Designing a nanobody against PhnH

How can one binder suit a surface where oily side chains lie among charged and polar ones? Covering hydrocarbon is usually favorable, while stripping water from a charge is costly. That is the problem at this site on PhnH, a subunit of alpha-D-ribose 1-methylphosphonate 5-triphosphate synthase from Variovorax. All structures and binding outcomes here are computed; none is measured.

The target sequence: MSAVLSDLGLAWEHPVHGAQQTFRVLLAAMSHPGRVYSLPPAAIAGVQPPSVSDGHAMSIAATVSLLTLLDAESSVHFAGPQDASALAGYFRFHCGVRTVSLDQSQFAYGRGSHVDGESCERMQQGSDTAPQDGATLVLDVDGLAMHAQKGEVQVLRARGPGVQTQSVLSVRGSLPALWRWRAQQGDAFPRGIDLLLCSGDHVAAIPRSTLLALETPPCI

The starting nanobody, numbered sequentially along its chain: DVQLVESGGGLVQAGGSLGLSCAASGTISNVYNVGWYRQAPGKQREMVATSFPGDFTFYADSAKGRFTISRDNAKNTVYLQMNSLKPEDTAVYYCNYMLRPRPFRRKGYWGQGTQVTVSS

Predicted structure:
Amino acid sequence: MSAVLSDLGLAWEHPVHGAQQTFRVLLAAMSHPGRVYSLPPAAIAGVQPPSVSDGHAMSIAATVSLLTLLDAESSVHFAGPQDASALAGYFRFHCGVRTVSLDQSQFAYGRGSHVDGESCERMQQGSDTAPQDGATLVLDVDGLAMHAQKGEVQVLRARGPGVQTQSVLSVRGSLPALWRWRAQQGDAFPRGIDLLLCSGDHVAAIPRSTLLALETPPCI
Amino acid sequence: DVQLVESGGGLVQAGGSLGLSCAASGTISNVYNVGWYRQAPGKQREMVATSFPGDFTFYADSAKGRFTISRDNAKNTVYLQMNSLKPEDTAVYYCNYMLRPRPFRRKGYWGQGTQVTVSS
Repeated sequence: MSAVLSDLGLAWEHPVHGAQQTFRVLLAAMSHPGRVYSLPPAAIAGVQPPSVSDGHAMSIAATVSLLTLLDAESSVHFAGPQDASALAGYFRFHCGVRTVSLDQSQFAYGRGSHVDGESCERMQQGSDTAPQDGATLVLDVDGLAMHAQKGEVQVLRARGPGVQTQSVLSVRGSLPALWRWRAQQGDAFPRGIDLLLCSGDHVAAIPRSTLLALETPPCI
Repeated sequence: DVQLVESGGGLVQAGGSLGLSCAASGTISNVYNVGWYRQAPGKQREMVATSFPGDFTFYADSAKGRFTISRDNAKNTVYLQMNSLKPEDTAVYYCNYMLRPRPFRRKGYWGQGTQVTVSS
């Protein structure tokens, strides 16, 4: 049966070039937390993202980011959807990565509707002597904007390394409990996790060194 | 590789001050942050202060208001000024350079440590 080949999705037509272009965007995002970056055509060329449950696909941004970050020496956990085996198959085939439990993974993927602060707390936080062992969460969300938005969004105000004064990031399609947990993590530094937010072909990073304040709407 | 050499440790009376320095040599690129950590007898190593490019700093609660981290990027040197020292500050102090060769991947380098002893 060829179901594995037909269901896997495709990686880059030109893997070295795709990875290099994606690498540059991810580095920029980490250096300027809260800013939203677009992936250029070369970073996404030929890539067909793997499907998740209910007809949803992993975003192209999350797909190429993980293709760039994962390899045979890495570990990953796919949180949330029932079809995590399809995601695991895709990245094992293209990257050789091991799929492990959330608490043992270096990287995790999940959709914003499925990942809360309790899940993040279970991830590897690192230690004072080995903060680099802290995990990275790649989170697929429904929208990212560098200004305050109305509606069902979380508005974040960010400061810290790489942020001139303060930046604003609106995130659509994430759980409020995630941000409540994350906003309290400043005291844990140098321990913590790094966040890479993905939506469509856009990314934004929130490293553990970024201090977040949550905007609360005015009361009635 | 990166080699780190701490200096400035010693014996000091409670209430006194001491300045530590850490000289880094070798191939130093993609510096993510630099910091000072300490390990008191019988305790785990803990962060004391961390400095990022652009003058953003983190301090442990025990150090806040008394210790100041600074850096001289031209000399690849990081400093820790310690004021109002207490016996509880007695520890081996370690310099740390954290490099970021890849996104979301970091590599830390440590010095051999310098002893700070604060007498009552």

What happens with P103L, in the binder's CDR3 loop, where proline rests against the target's helical residues F23, L26 and L27? The variant is predicted to bind far worse, and no reliable pose emerges. Leucine is also hydrophobic, so the loss may lie in proline's compact shape or its restraint on the backbone.

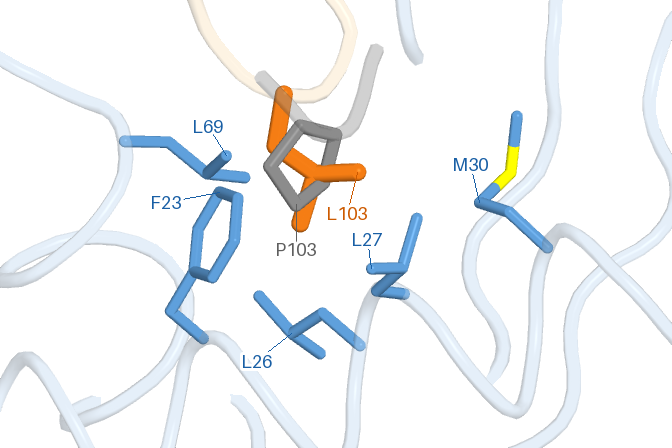
P103L near target F23, L26 and L27, with the old side chain gray, the new one orange and target residues blue. In every panel, a dashed line is a polar contact in that particular model; a bond that most other predictions lack is treated as absent in the text.

How about Y32H/F56L? In CDR1, Y32 hydrogen-bonds to target S209, while F56 in CDR2 covers target G160, P161 and L211. The pair is predicted to bind far worse and cannot be placed with confidence. Both side chains shrink, and either could be responsible.

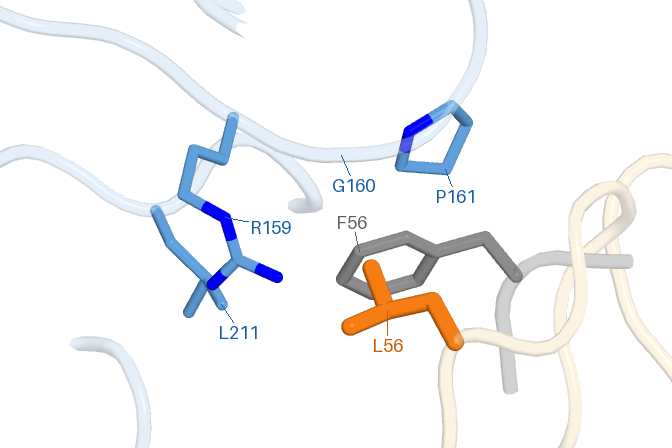
F56L beside target G160, P161 and L211.

What does F58K do to a CDR2 position that lies against target F189 and S209? This design is predicted to bind worse. Lysine still touches F189 and hydrogen-bonds to the backbone of target G186. CDR3 gains contacts too, but framework residues Y37 and M47 lose target D128. The gains apparently cannot repay the loss of the ring and those framework contacts.

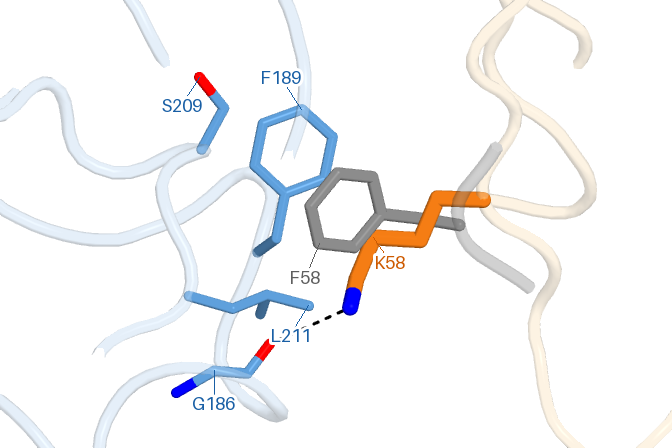
F58K with target G186, F189 and S209.

And F56P, which exchanges the ring over target G160, P161 and L211 for proline? It is predicted to bind far worse, with no dependable pose. Proline removes a broad aromatic face and may also distort CDR2.

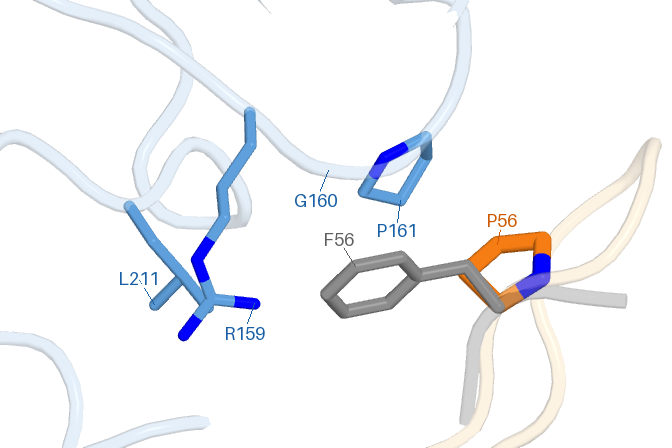
F56P laid onto the earlier design's pose, near target G160, P161 and L211.

What follows from D55G, at a CDR2 aspartate with no lasting target contact? The variant is predicted to bind better and replaces the starting design as the parent, the basis for further substitutions. Glycine makes no lasting contact either, so contacts do not explain the gain. Perhaps it eases the turn beside F56.

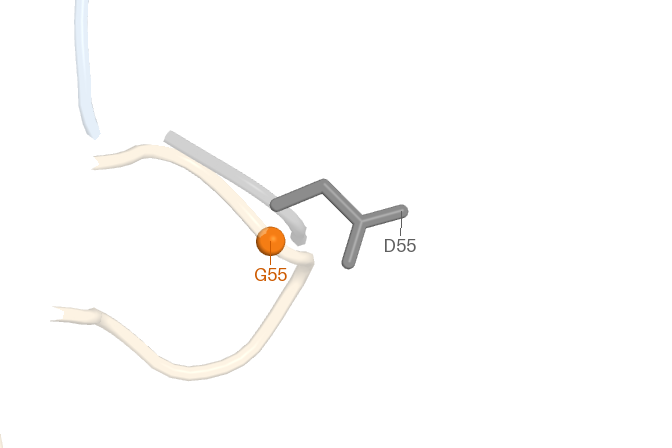
D55G, with no target residue close enough to draw.

Where does F58L lead, given that this parent's phenylalanine meets target P161, F189 and S209? It is predicted to bind far worse, leaving no trustworthy pose. Since both lysine and leucine fall short, the position probably needs a flat aromatic surface.

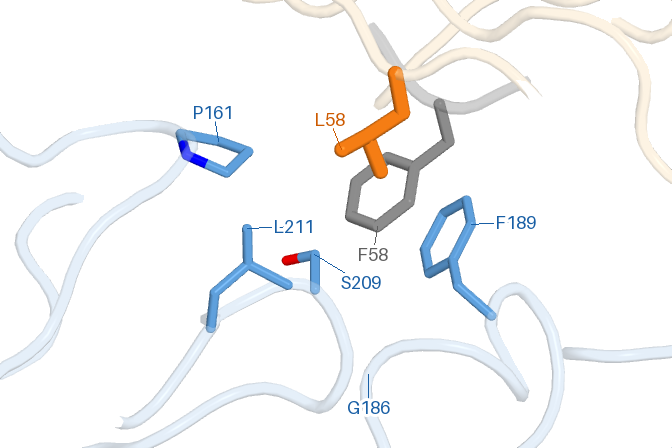
F58L near target P161, F189 and S209.

What about R100F/P101I in CDR3? R100 touches target L27 and hydrogen-bonds to S31, while P101 only grazes target F23. Together they give a design that is predicted to bind better, and both substitutions are carried forward. F100 lies against target M30, and I101 has no steady partner. An aromatic ring suits methionine, but removing proline may also change the loop, so the credit cannot be divided.

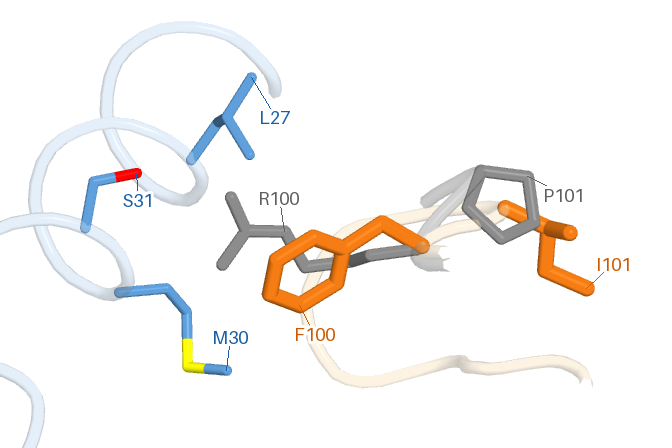
R100F/P101I with target L27, M30 and S31.

How does Y32E fare, now that the tyrosine only brushes target S209? It is predicted to bind better and becomes the parent. Glutamate finds no steady contact, though binder Y37 now reaches target P190 and binder R106 reaches Q132. A small shift in seating, or distant attraction to target R208, might explain the gain.

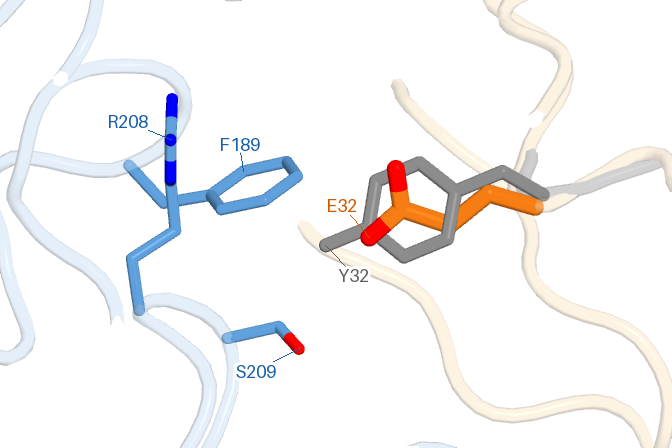
Y32E near target F189, R208 and S209.

What comes of R105F, where a CDR3 arginine leans on target F107? The variant is predicted to bind about equally well, so the parent stays. Phenylalanine touches target L69 and F107, binder F58 adds target L211, and binder R102 hydrogen-bonds to the L69 backbone. Either side chain seems able to cover F107, and added contacts need not improve a prediction.

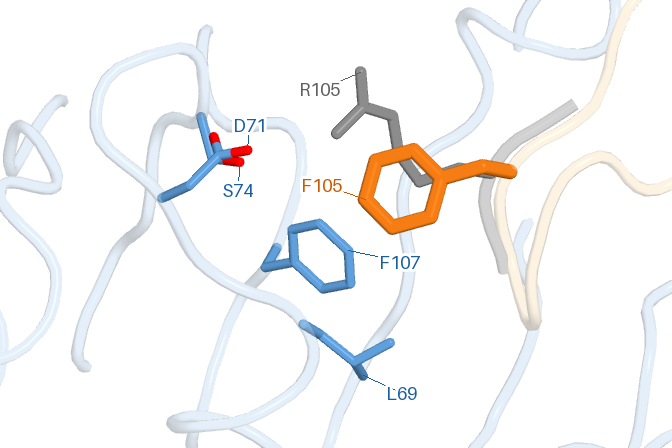
R105F among target L69, D71, S74 and F107.

What if CDR3 takes F104N/R106W? F104 nestles among target M30, L69, T136, D194 and L196. R106 touches target Q132 and forms a salt bridge with D194, close to the like charge of R208. The result is predicted to bind worse.

N104 instead meets target F107 and hydrogen-bonds to T136 and the backbones of Q132 and G134, while W106 lies against target P131, Q132 and R208. Among other shifts, binder K64 gains a salt bridge to target D187 and binder R102 loses one to D71. Vacating a largely oily pocket and losing CDR3 salt bridges could both contribute.

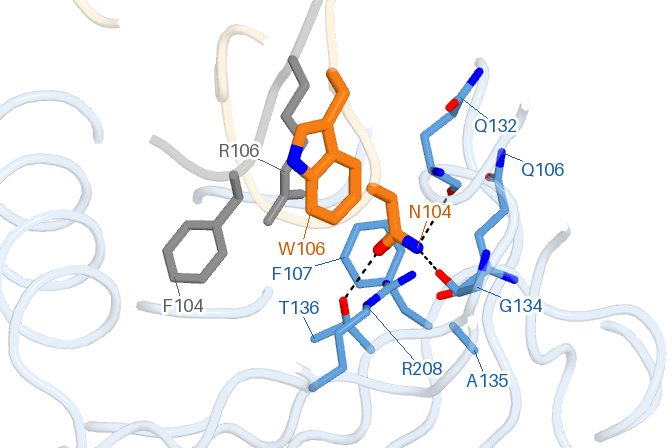
F104N/R106W near target F107, Q132, T136 and R208, with the old binder laid onto the new pose.

How does P103Y compare with the proline on target F23, L26 and L27? It is predicted to bind worse. Tyrosine sits on target T68 and L69 instead. Binder F100 loses target M30, and F104 trades T136 and D194 for L26. The larger ring seems to push the loop out of place.

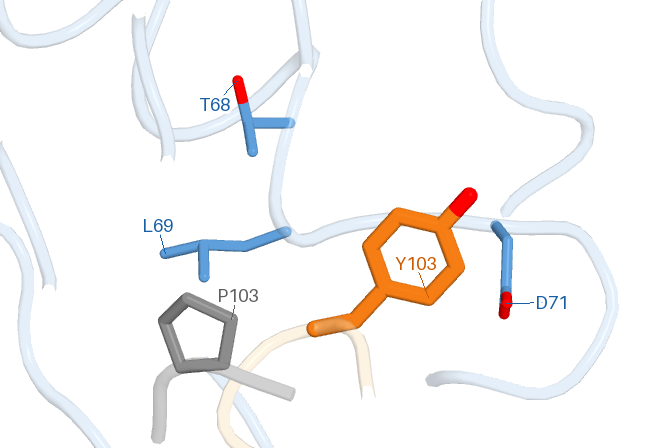
P103Y near target T68, L69 and D71, with the old binder laid onto the new pose.

What would you expect from T50N/F104R, with CDR2's T50 against target F189 and F104 in the pocket around target M30, L69 and L196? This pair is predicted to bind far worse. N50 keeps F189, but R104 merely skims target E73 and Q106, and binder P103 loses L26 and L27. A charge is plausibly unwelcome in that pocket, although the round does not separate the substitutions.

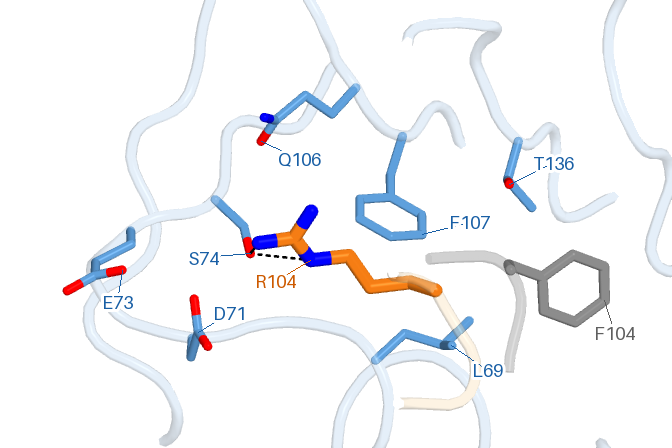
F104R near target L69, E73, Q106 and T136.

And if F56K puts lysine where the ring covers target G160 and P161? The design is predicted to bind worse. Lysine touches the same residues, so the partners alone give no explanation. A flexible, charged chain presumably covers this glycine and proline less well than a rigid ring.

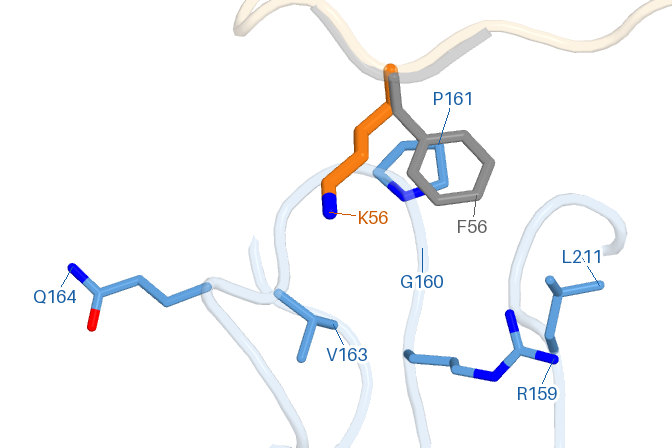
F56K beside target R159, G160 and P161.

What does T50W bring in place of the threonine touching target F189? It is predicted to bind far worse. Tryptophan reaches target P131, F189 and P190, but the backbone hydrogen bond from binder M47 to target D128 disappears. Its bulk may wedge the framework away.

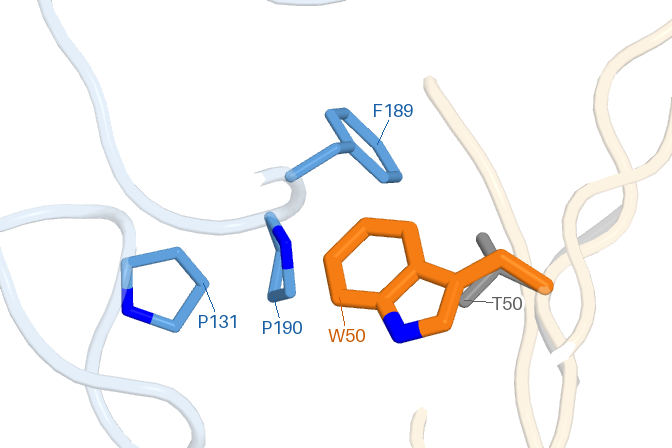
T50W with target P131, F189 and P190.

How does P103M do, with a flexible chain replacing the proline on target F23, L26 and L27? It is predicted to bind worse. Methionine keeps those partners and adds target M30 and L69, while binder R102 hydrogen-bonds to the L69 backbone. Taken with leucine and tyrosine, this suggests that proline's control of loop shape matters more than extra reach.

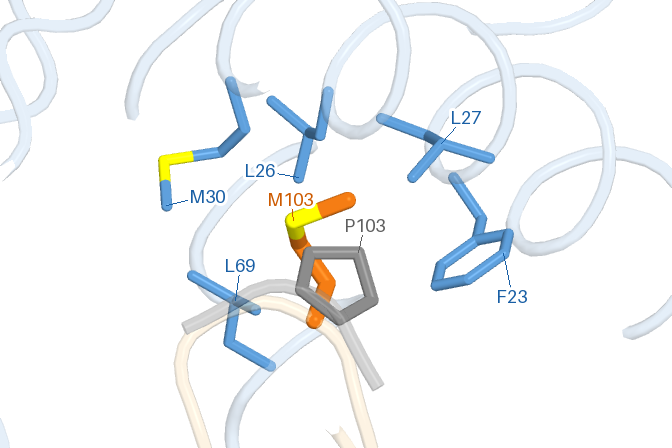
P103M among target F23, L26, L27, M30 and L69.

The best design carries Y32E/D55G/R100F/P101I and is predicted to bind far better than the start, with a confidently modelled interface.

Its sequence: DVQLVESGGGLVQAGGSLGLSCAASGTISNVENVGWYRQAPGKQREMVATSFPGGFTFYADSAKGRFTISRDNAKNTVYLQMNSLKPEDTAVYYCNYMLFIRPFRRKGYWGQGTQVTVSS

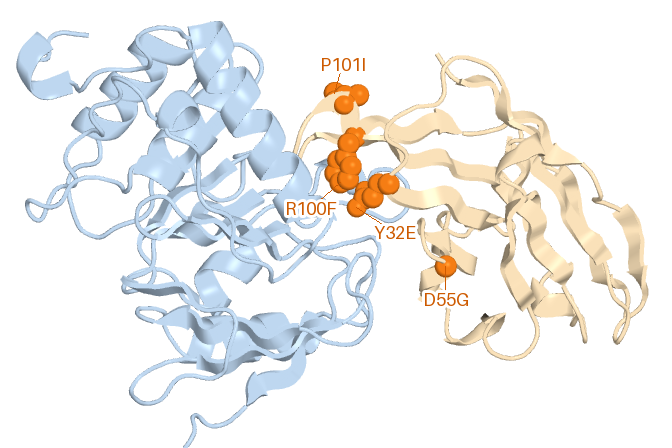
The whole final complex, with the target pale blue, the binder pale orange and side chains that differ from the start as orange spheres.

What, then, does this target want? In CDR2, the predictions favor aromatic rings at 56 and 58, which join F52 over the target surface formed by G160, P161, F189 and S209, along with glycine at 55 and a small side chain at 50. In CDR3, they favor proline at 103 against the target helix and the F100/I101 pair. They also favor keeping F104 in its pocket and R106 paired with target D194, though that evidence comes only from joint substitutions. Position 105 accepts arginine or phenylalanine, and glutamate suits position 32 in CDR1.

Framework residues Y37, R45, M47 and W110 complete the modelled interface along target D128, T129 and P190. The predictions argue against bulk that disturbs this edge, against trading the interface rings for aliphatic, polar or charged side chains, and against giving up P103 for the sake of more contact.